The chemical problem on the bacterial cell division protein BolA is a largely helical site where leucine, proline and methionine sit among acidic and basic side chains. A binder has to cover the greasy parts without burying polar groups that have no partner. The binder here is a 123-residue nanobody. All structures and binding outcomes below are computed, and none comes from an experiment.

Target sequence: MTSEEIEQLVQDSLDLAEVRVSLEGGHASVIAVSERFADMSRVKKQQLVYGPLKPMITSGELHAVSIKTYTPVEWQRQKKLGMLS

Starting nanobody: QVQLQESGGGLVQAGGSLRLSCAASERTSSILFIGWFRQAPGREREFLAQILWKTGRAYYAESVKDRTTISRDNAKNTVYLEMNNLNADDTGIYFCAALVLDESNPGGFNEYWGQGTQVTVSS

The two are predicted to dock like this:
Amino acid sequence: MTSEEIEQLVQDSLDLAEVRVSLEGGHASVIAVSERFADMSRVKKQQLVYGPLKPMITSGELHAVSIKTYTPVEWQRQKKLGMLS
Amino acid sequence: QVQLQESGGGLVQAGGSLRLSCAASERTSSILFIGWFRQAPGREREFLAQILWKTGRAYYAESVKDRTTISRDNAKNTVYLEMNNLNADDTGIYFCAALVLDESNPGGFNEYWGQGTQVTVSS
Repeated sequence: MTSEEIEQLVQDSLDLAEVRVSLEGGHASVIAVSERFADMSRVKKQQLVYGPLKPMITSGELHAVSIKTYTPVEWQRQKKLGMLS
Repeated sequence: QVQLQESGGGLVQAGGSLRLSCAASERTSSILFIGWFRQAPGREREFLAQILWKTGRAYYAESVKDRTTISRDNAKNTVYLEMNNLNADDTGIYFCAALVLDESNPGGFNEYWGQGTQVTVSS
């Protein structure tokens, strides 16, 4: 699967505000943005994003997944920090 | 609760095709996807394809994407798997599975599996 296909899978599954995926050697790095994360624990946010990807991890299509979750406000702050570094 | 029933397995000649059905017991908007998996003797269960319930978009394992089609018939609550150019390595038990949002626990999912259907490819 391509990174764009993984983005589309997560986006279609969860109806998030934004999803970004980079894929390197079977390791997917996922950024997920949604207001729904504001009231969720760290573990629950991880589990929510992981769910749609689980079949590909158990089959070996993906070797590992790293997930970062943000609210839209947090994401805008994170992007500004990245521009300054 | 979602119950899944596979059908369409059996003996198939090498070079032939299979068409499997997975009937879901109820319509539910909480289903994220229905997928197909297979397991050969002595091997781990292998993902083949999945279809998003909301959009109908299909996703395929790289190893089979050139000869495999997953589709759905919403009127019958049924998902189909077609696979062409079968060979002996395609022998195994084929399972459908559904991933469903847990309505009582946001962030949680429930997995439901069918009983499996045997496909045997003769050479």

Numbering is sequential along each chain, with no antibody scheme, and residues are the binder's unless marked as the target's. The starting design, which cannot be placed reliably on the target, is the first running best.

The first candidate, p.Arg57Ile + p.Leu99Tyr, ranks about level with the start. Removing a charge from CDR2 and adding a ring to CDR3 leaves the binding mode unresolved, so neither mutation is kept.

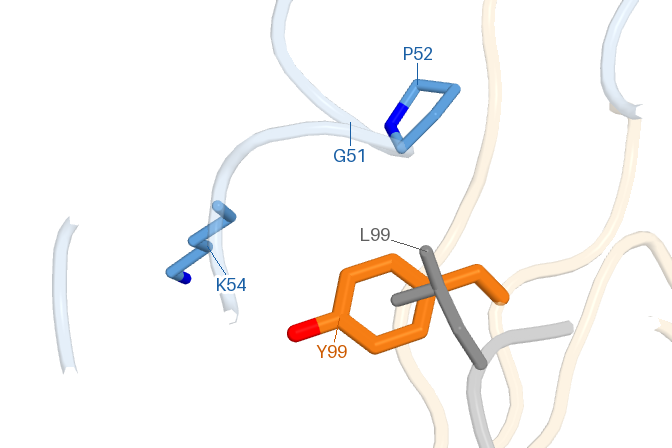
p.Leu99Tyr near target Gly51, Pro52 and Lys54, with the old side chain gray, the new one orange and target residues blue. Throughout, dashed lines are the polar contacts of just the one model drawn; the discussion ignores those that don't recur across predictions.

With p.Phe109Val, predicted affinity decreases. A CDR3 ring becomes a small branched side chain, but without a trustworthy pose no particular contact can be blamed.

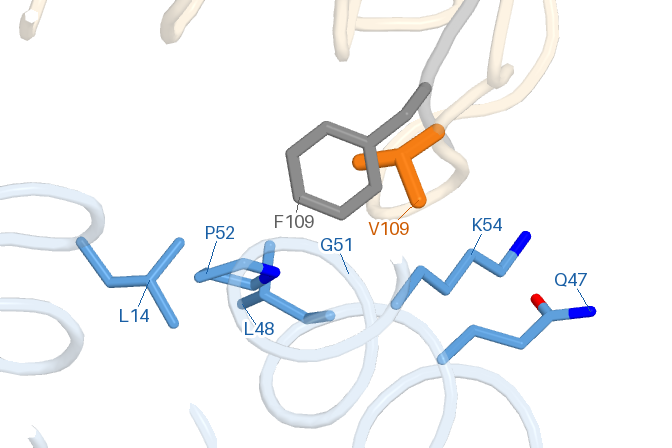
p.Phe109Val with target Leu14, Leu48 and Pro52.

Next, p.Leu52Tyr + p.Lys54Arg leaves the ranking essentially unchanged. CDR2 gains a phenol and a different positive group, yet the complex remains undefined.

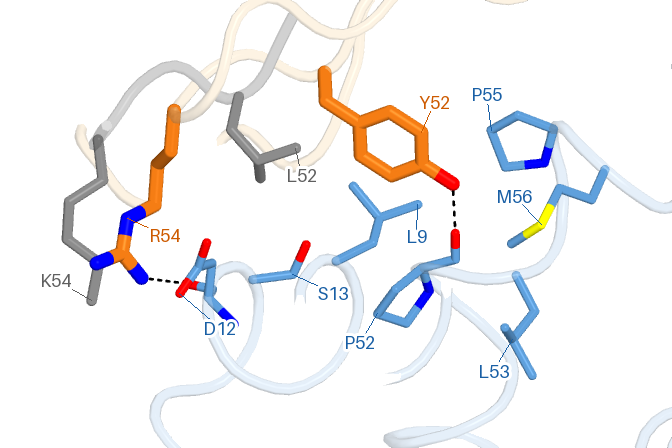
p.Leu52Tyr + p.Lys54Arg with target Leu9, Asp12, Ser13 and Pro55.

The candidate p.Leu32Phe + p.Tyr59Met ranks lower. It adds a ring to CDR1 and removes one from CDR2, again with no dependable contacts to interpret.

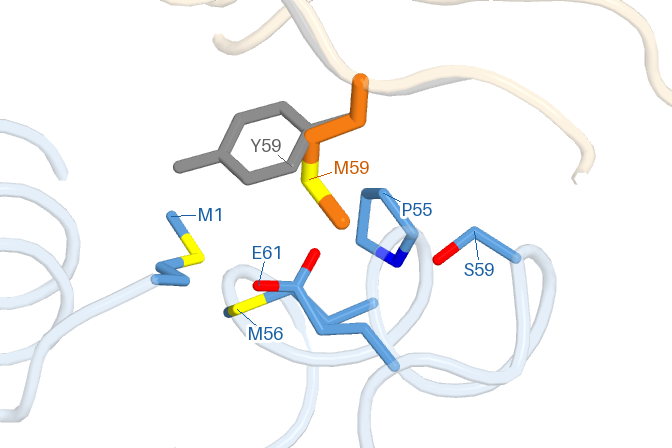
p.Tyr59Met near target Met1, Pro55 and Met56, with the old binder laid onto the new pose.

Predicted affinity decreases for p.Arg57His + p.Asn105Trp. CDR2 loses a long cation and CDR3 gains bulk, but the placement is too uncertain to say which matters.

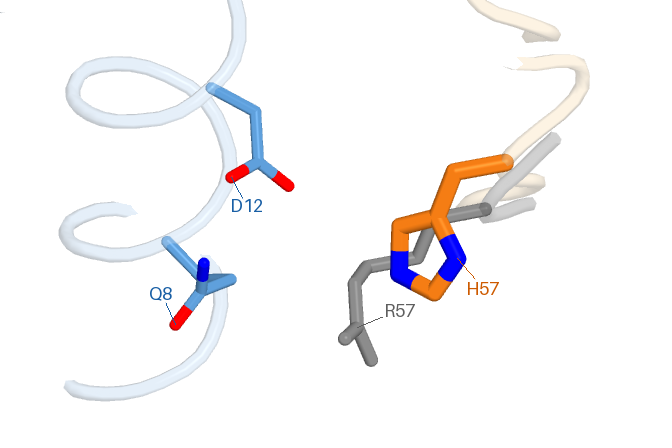
p.Arg57His with target Gln8 and Asp12.

The pair p.Phe33Met + p.Tyr59His ranks lower too. Aromatic side chains in CDR1 and CDR2 give way to a flexible thioether and a smaller, polar ring. No clear pose emerges, and the start remains the running best.

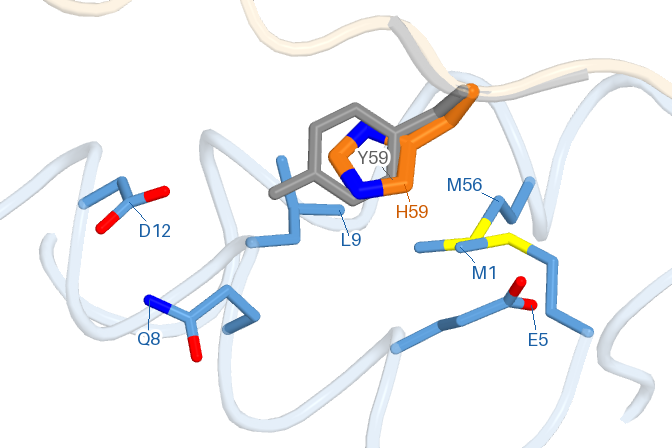
p.Tyr59His with target Glu5, Gln8, Leu9 and Asp12.

With p.Leu32Asn + p.Leu52Phe + p.Phe109Trp, predicted affinity increases sharply, and this becomes the running best. There is now a defined interface. Trp109 lies against target Ser13, Leu14, Leu48, Gly51 and Pro52, and hydrogen bonds to the backbone of target Leu48. Phe52 rests against target Asp12, while Asn32 only grazes target Ser13. An indole suits such a patch because it combines a broad nonpolar face with an NH donor, which phenylalanine lacks. This candidate alone cannot divide the credit among its mutations.

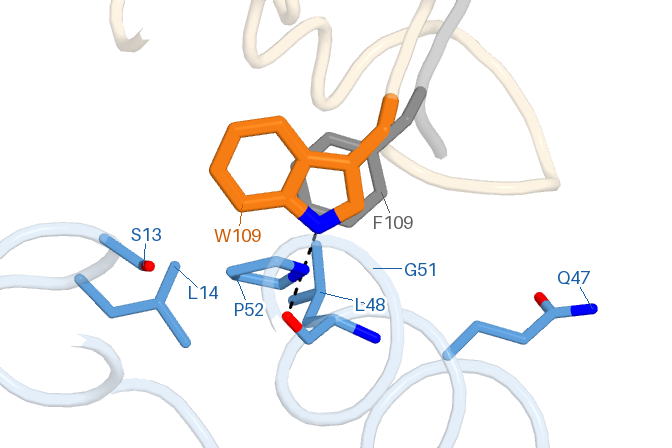
p.Phe109Trp with target Ser13, Leu14, Leu48, Gly51 and Pro52.

Adding p.Asn105Ser + p.Gly107Ser ranks higher, and both CDR3 serines are carried forward. Asn105 only brushes target Lys44, whereas Ser105 hydrogen bonds to it through the backbone. Ser107 turns glycine's faint contact with target Gln47 into real packing. The loop plausibly seats more closely along this helix, though either mutation could be responsible.

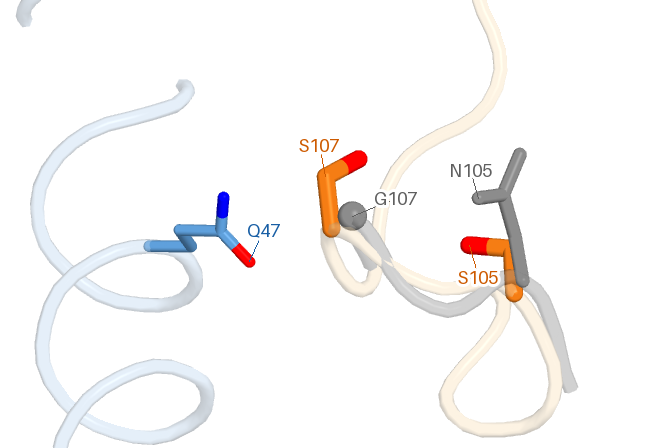
p.Gly107Ser + p.Asn105Ser with target Gln47.

The double reversion p.Phe52Leu + p.Trp109Phe ranks far lower. The pose becomes unreliable again, leaving no assurance of the contact with target Asp12 or those around target Leu48. Asn32 and the new serines evidently cannot hold the modelled interface without at least one of these larger side chains.

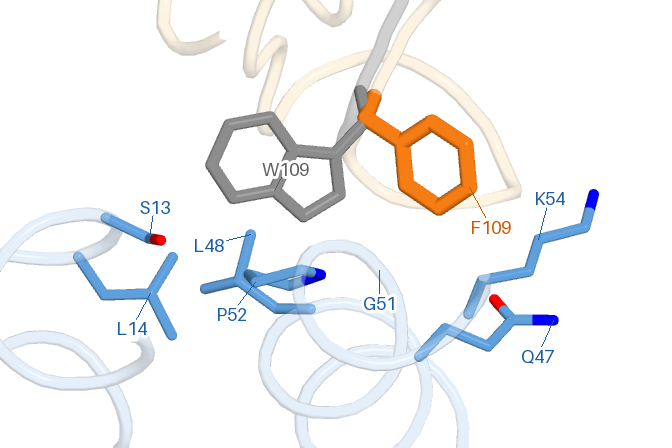
p.Trp109Phe with target Leu14, Leu48, Gly51 and Pro52.

For p.Tyr59Val + p.Ser107Gly, predicted affinity decreases steeply. Tyr59 lies along target Gln8 and Leu9, hydrogen bonding to their backbone and to target Asp12. Valine has neither the reach nor the hydroxyl, and merely skims target Met1. Gly107 also loosens the contact with target Gln47. A new contact between Leu101 and target Leu14 does not make up for weakening both loops.

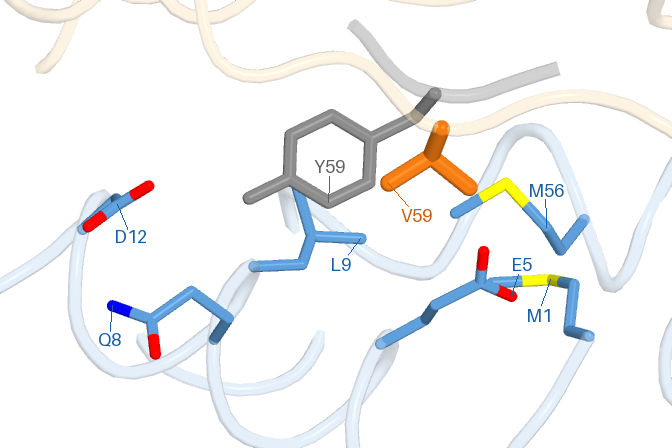
p.Tyr59Val with target Met1, Gln8, Leu9 and Asp12.

On its own, p.Phe52Leu ranks lower. Leucine still meets target Asp12, so the local contacts explain little. Elsewhere, Tyr59 loses its hydrogen bond to the target Gln8 backbone and Glu62 its bond to target Met1, while Asn32 and Phe33 gain contacts. The ring may help position its neighbours. Since the double reversion fares much worse, Trp109 appears to make a substantial contribution of its own.

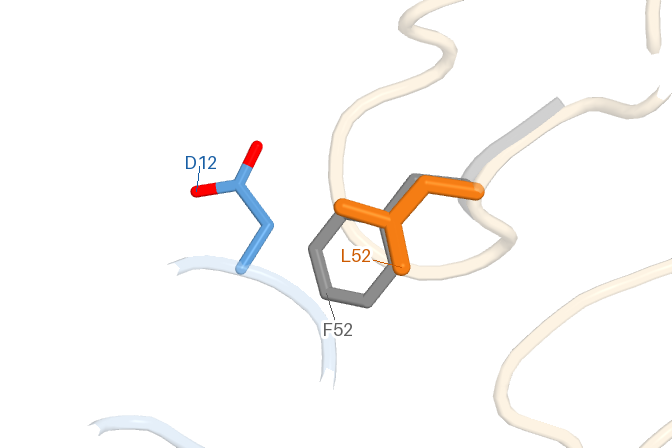
p.Phe52Leu with target Asp12.

The combination p.Asn32Leu + p.Leu99Gln + p.Glu111Asp ranks much lower. Locally it looks reasonable: Leu32 sits closer against target Ser13, Gln99 hydrogen bonds to the target Gly51 backbone, and Asp111 keeps the salt bridge to target Lys54. However, framework Phe47 leaves target Met56, and Tyr59 and Glu62 lose hydrogen bonds to the backbone of target Leu9 and Met1, respectively. The cost may lie in those distant losses, and no single mutation can be assigned it.

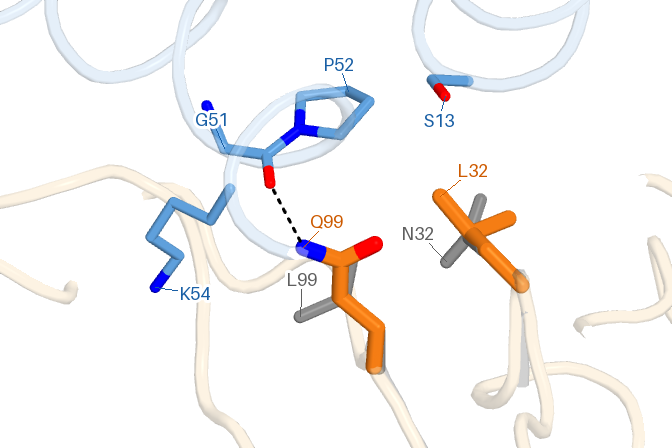
p.Leu99Gln + p.Asn32Leu with target Ser13, Gly51, Pro52 and Lys54.

Predicted affinity decreases greatly with p.Phe52Asp + p.Pro106Ser + p.Gly108Ser. Asp52 puts a carboxylate beside target Asp12, a likely repulsion. In CDR3, proline's rigidity and glycine's freedom are both removed. Ser106 trades light contacts with target Lys44 and Gln47 for equally light ones nearby, and Ser108 has no consistent partner. The pose shifts, and Glu103 loses its salt bridge to target Arg36.

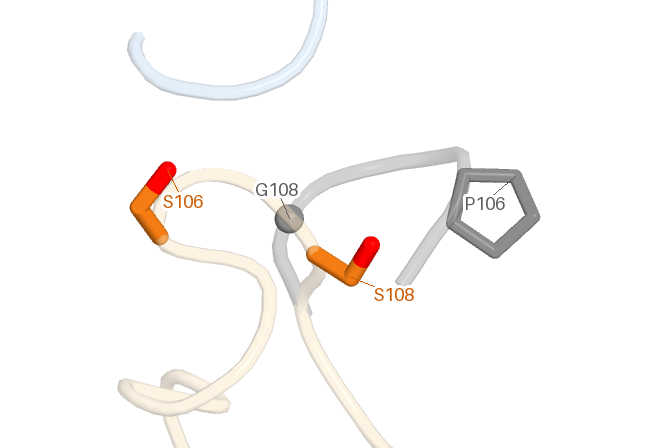
p.Pro106Ser + p.Gly108Ser, with the old binder laid onto the new pose and no target residue near enough to draw.

Taken alone, p.Leu99Gln ranks higher and joins the running best. Leucine hardly reaches target Gly51 and Pro52, whereas glutamine hydrogen bonds to the backbone of that glycine, presumably donating to its exposed carbonyl. Asn32 now hydrogen bonds to target Ser13, and Phe33 moves from target Leu9 and Ser13 to target Pro55, although Tyr59 gives up its bond to target Gln8. The earlier setback involving Gln99 therefore probably comes from Leu32, Asp111 or the combination.

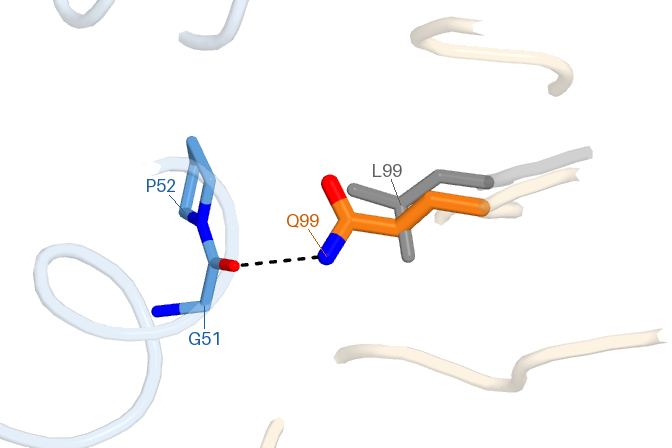
p.Leu99Gln with target Gly51 and Pro52.

With p.Tyr59Phe + p.Gly108Ala, predicted affinity decreases. Phe59 keeps a ring against target Glu5 and Leu9 and meets target Gln8, but loses the backbone hydrogen bond and the contacts with target Met1 and Met56. Ala108 gives up glycine's light contact with target Lys44 and Leu48, and Ser107 comes away from target Gln47. Either the missing hydroxyl or the added methyl could account for the drop.

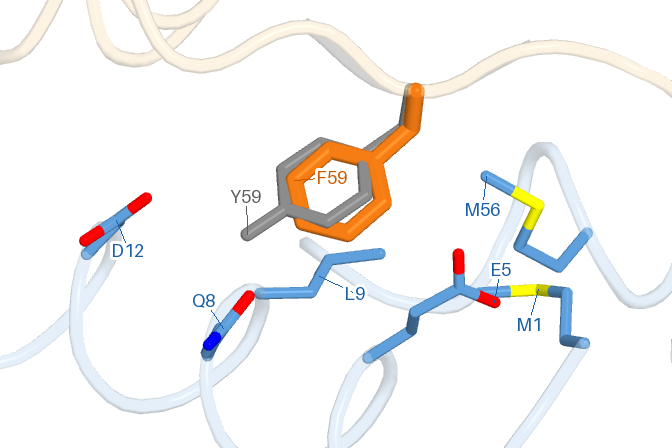
p.Tyr59Phe with target Met1, Glu5, Gln8, Leu9 and Met56.

The CDR2 candidate p.Thr55Ser + p.Arg57Asn + p.Tyr59Asp ranks far lower. Thr55 only brushes target Asp12, but Arg57 forms a salt bridge with it and lies against target Gln8. Removing that cation and turning Tyr59 into an anion is a poor match for a helix bearing target Glu5 and Asp12, which may be why the nanobody can no longer be placed with confidence.

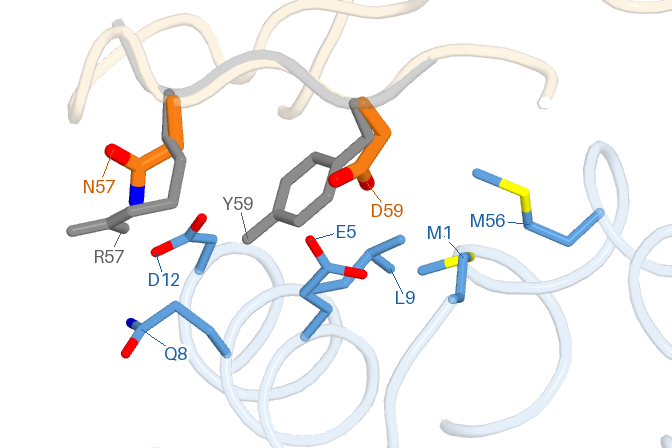
p.Tyr59Asp + p.Arg57Asn near target Glu5, Gln8, Leu9 and Asp12, with the variant laid onto the earlier design's pose.

A large decrease in predicted affinity accompanies p.Gln99Thr + p.Gly108Asp. Threonine, apparently too short, loses the hydrogen bond to target Gly51. Asp108 does contact target Leu48, but pressing a charge against a leucine probably costs hydration with little in return. Phe33, Phe52 and Tyr59 also each give up packing, despite some gains elsewhere.

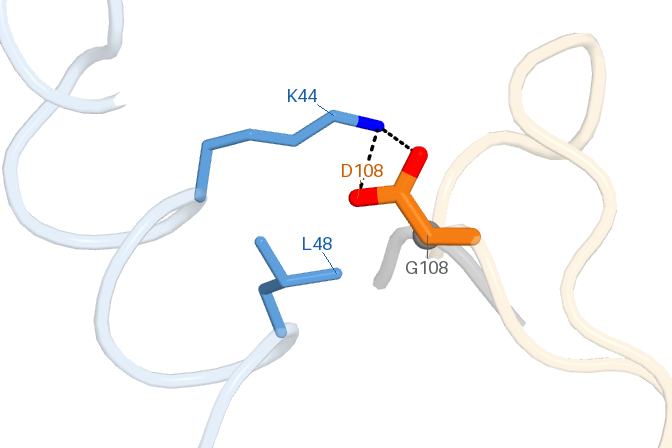
p.Gly108Asp with target Lys44 and Leu48.

The ranking hardly moves with p.Gln50Asn + p.Thr55Asn, so neither is kept. Asn50 packs against target Pro55, which glutamine only skims, and Asn55 stays peripheral near target Leu9 and Asp12. The pose shifts: Phe52 and Tyr59 reach target Pro55, while Phe47 leaves target Pro55 and Met56 for target Thr58, and Phe52 leaves target Asp12. The gains and losses seem to cancel.

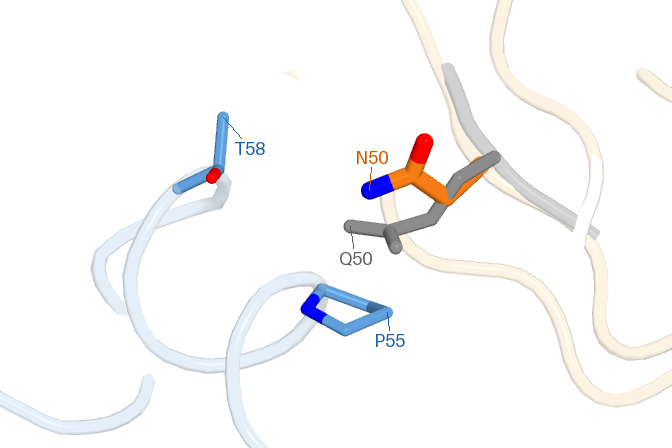
p.Gln50Asn near target Pro55 and Thr58, with the old binder laid onto the new pose.

For p.Ser105Thr + p.Ser107Leu + p.Asn110Val, predicted affinity stays about the same, and the running best stands. Thr105 loses the backbone hydrogen bond to target Lys44, Leu107 meets target Gln47 as serine does, and position 110 remains unengaged. Glu103 loses its links to target Arg36 and Lys44, perhaps offset by new hydrogen bonds from Thr55 to target Asp12 and from Trp109 to the target Gln47 backbone.

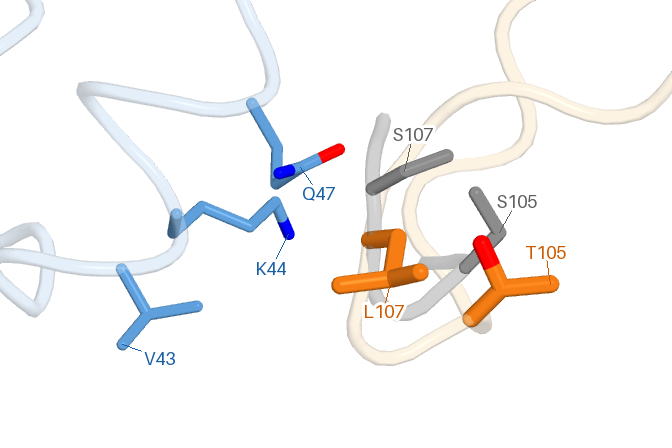
p.Ser107Leu + p.Ser105Thr with target Val43, Lys44 and Gln47.

The best design overall carries p.Leu32Asn + p.Leu52Phe + p.Leu99Gln + p.Asn105Ser + p.Gly107Ser + p.Phe109Trp. It ranks far higher than the start and has a confidently predicted interface.

Final nanobody: QVQLQESGGGLVQAGGSLRLSCAASERTSSINFIGWFRQAPGREREFLAQIFWKTGRAYYAESVKDRTTISRDNAKNTVYLEMNNLNADDTGIYFCAAQVLDESSPSGWNEYWGQGTQVTVSS

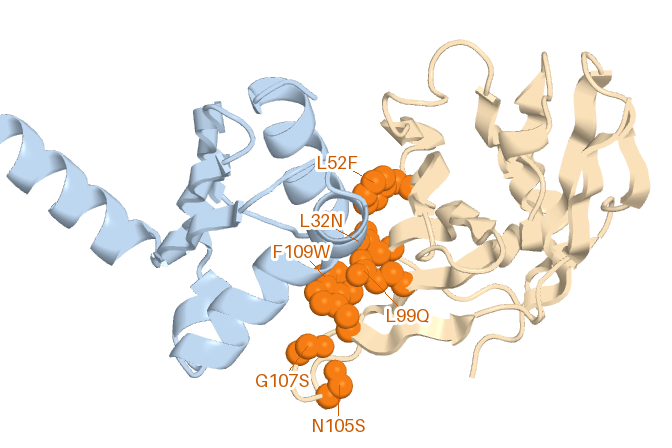
The final complex, with the target pale blue, the binder pale orange and side chains that differ from the start as orange spheres.

In CDR3, the predictions favor tryptophan at 109, covering target Leu14, Leu48 and Pro52 while hydrogen bonding to the backbone, and glutamine at 99, reaching target Gly51. Position 107 appears to accept either serine or leucine against target Gln47, and Ser105 lies within hydrogen bonding reach of target Lys44. Glu103 and Glu111 pair with target Arg36 and Lys54, although neither is tested alone.

In CDR2, they favor phenylalanine over leucine at 52, a cation at 57 for target Asp12, and tyrosine at 59 to supply both a ring and a hydroxyl near target Leu9. Asn32 in CDR1 offers a polar partner for target Ser13, while Phe33 and framework Phe37 and Phe47 gather around target Pro55.

The changes to avoid are smaller side chains at 109 or 59, acids at 52 or 59 beside the target's acidic helix, and replacements for Gly108. Much of that evidence comes from combined mutations, so it is less secure than the single-mutation support for Phe52 and Gln99.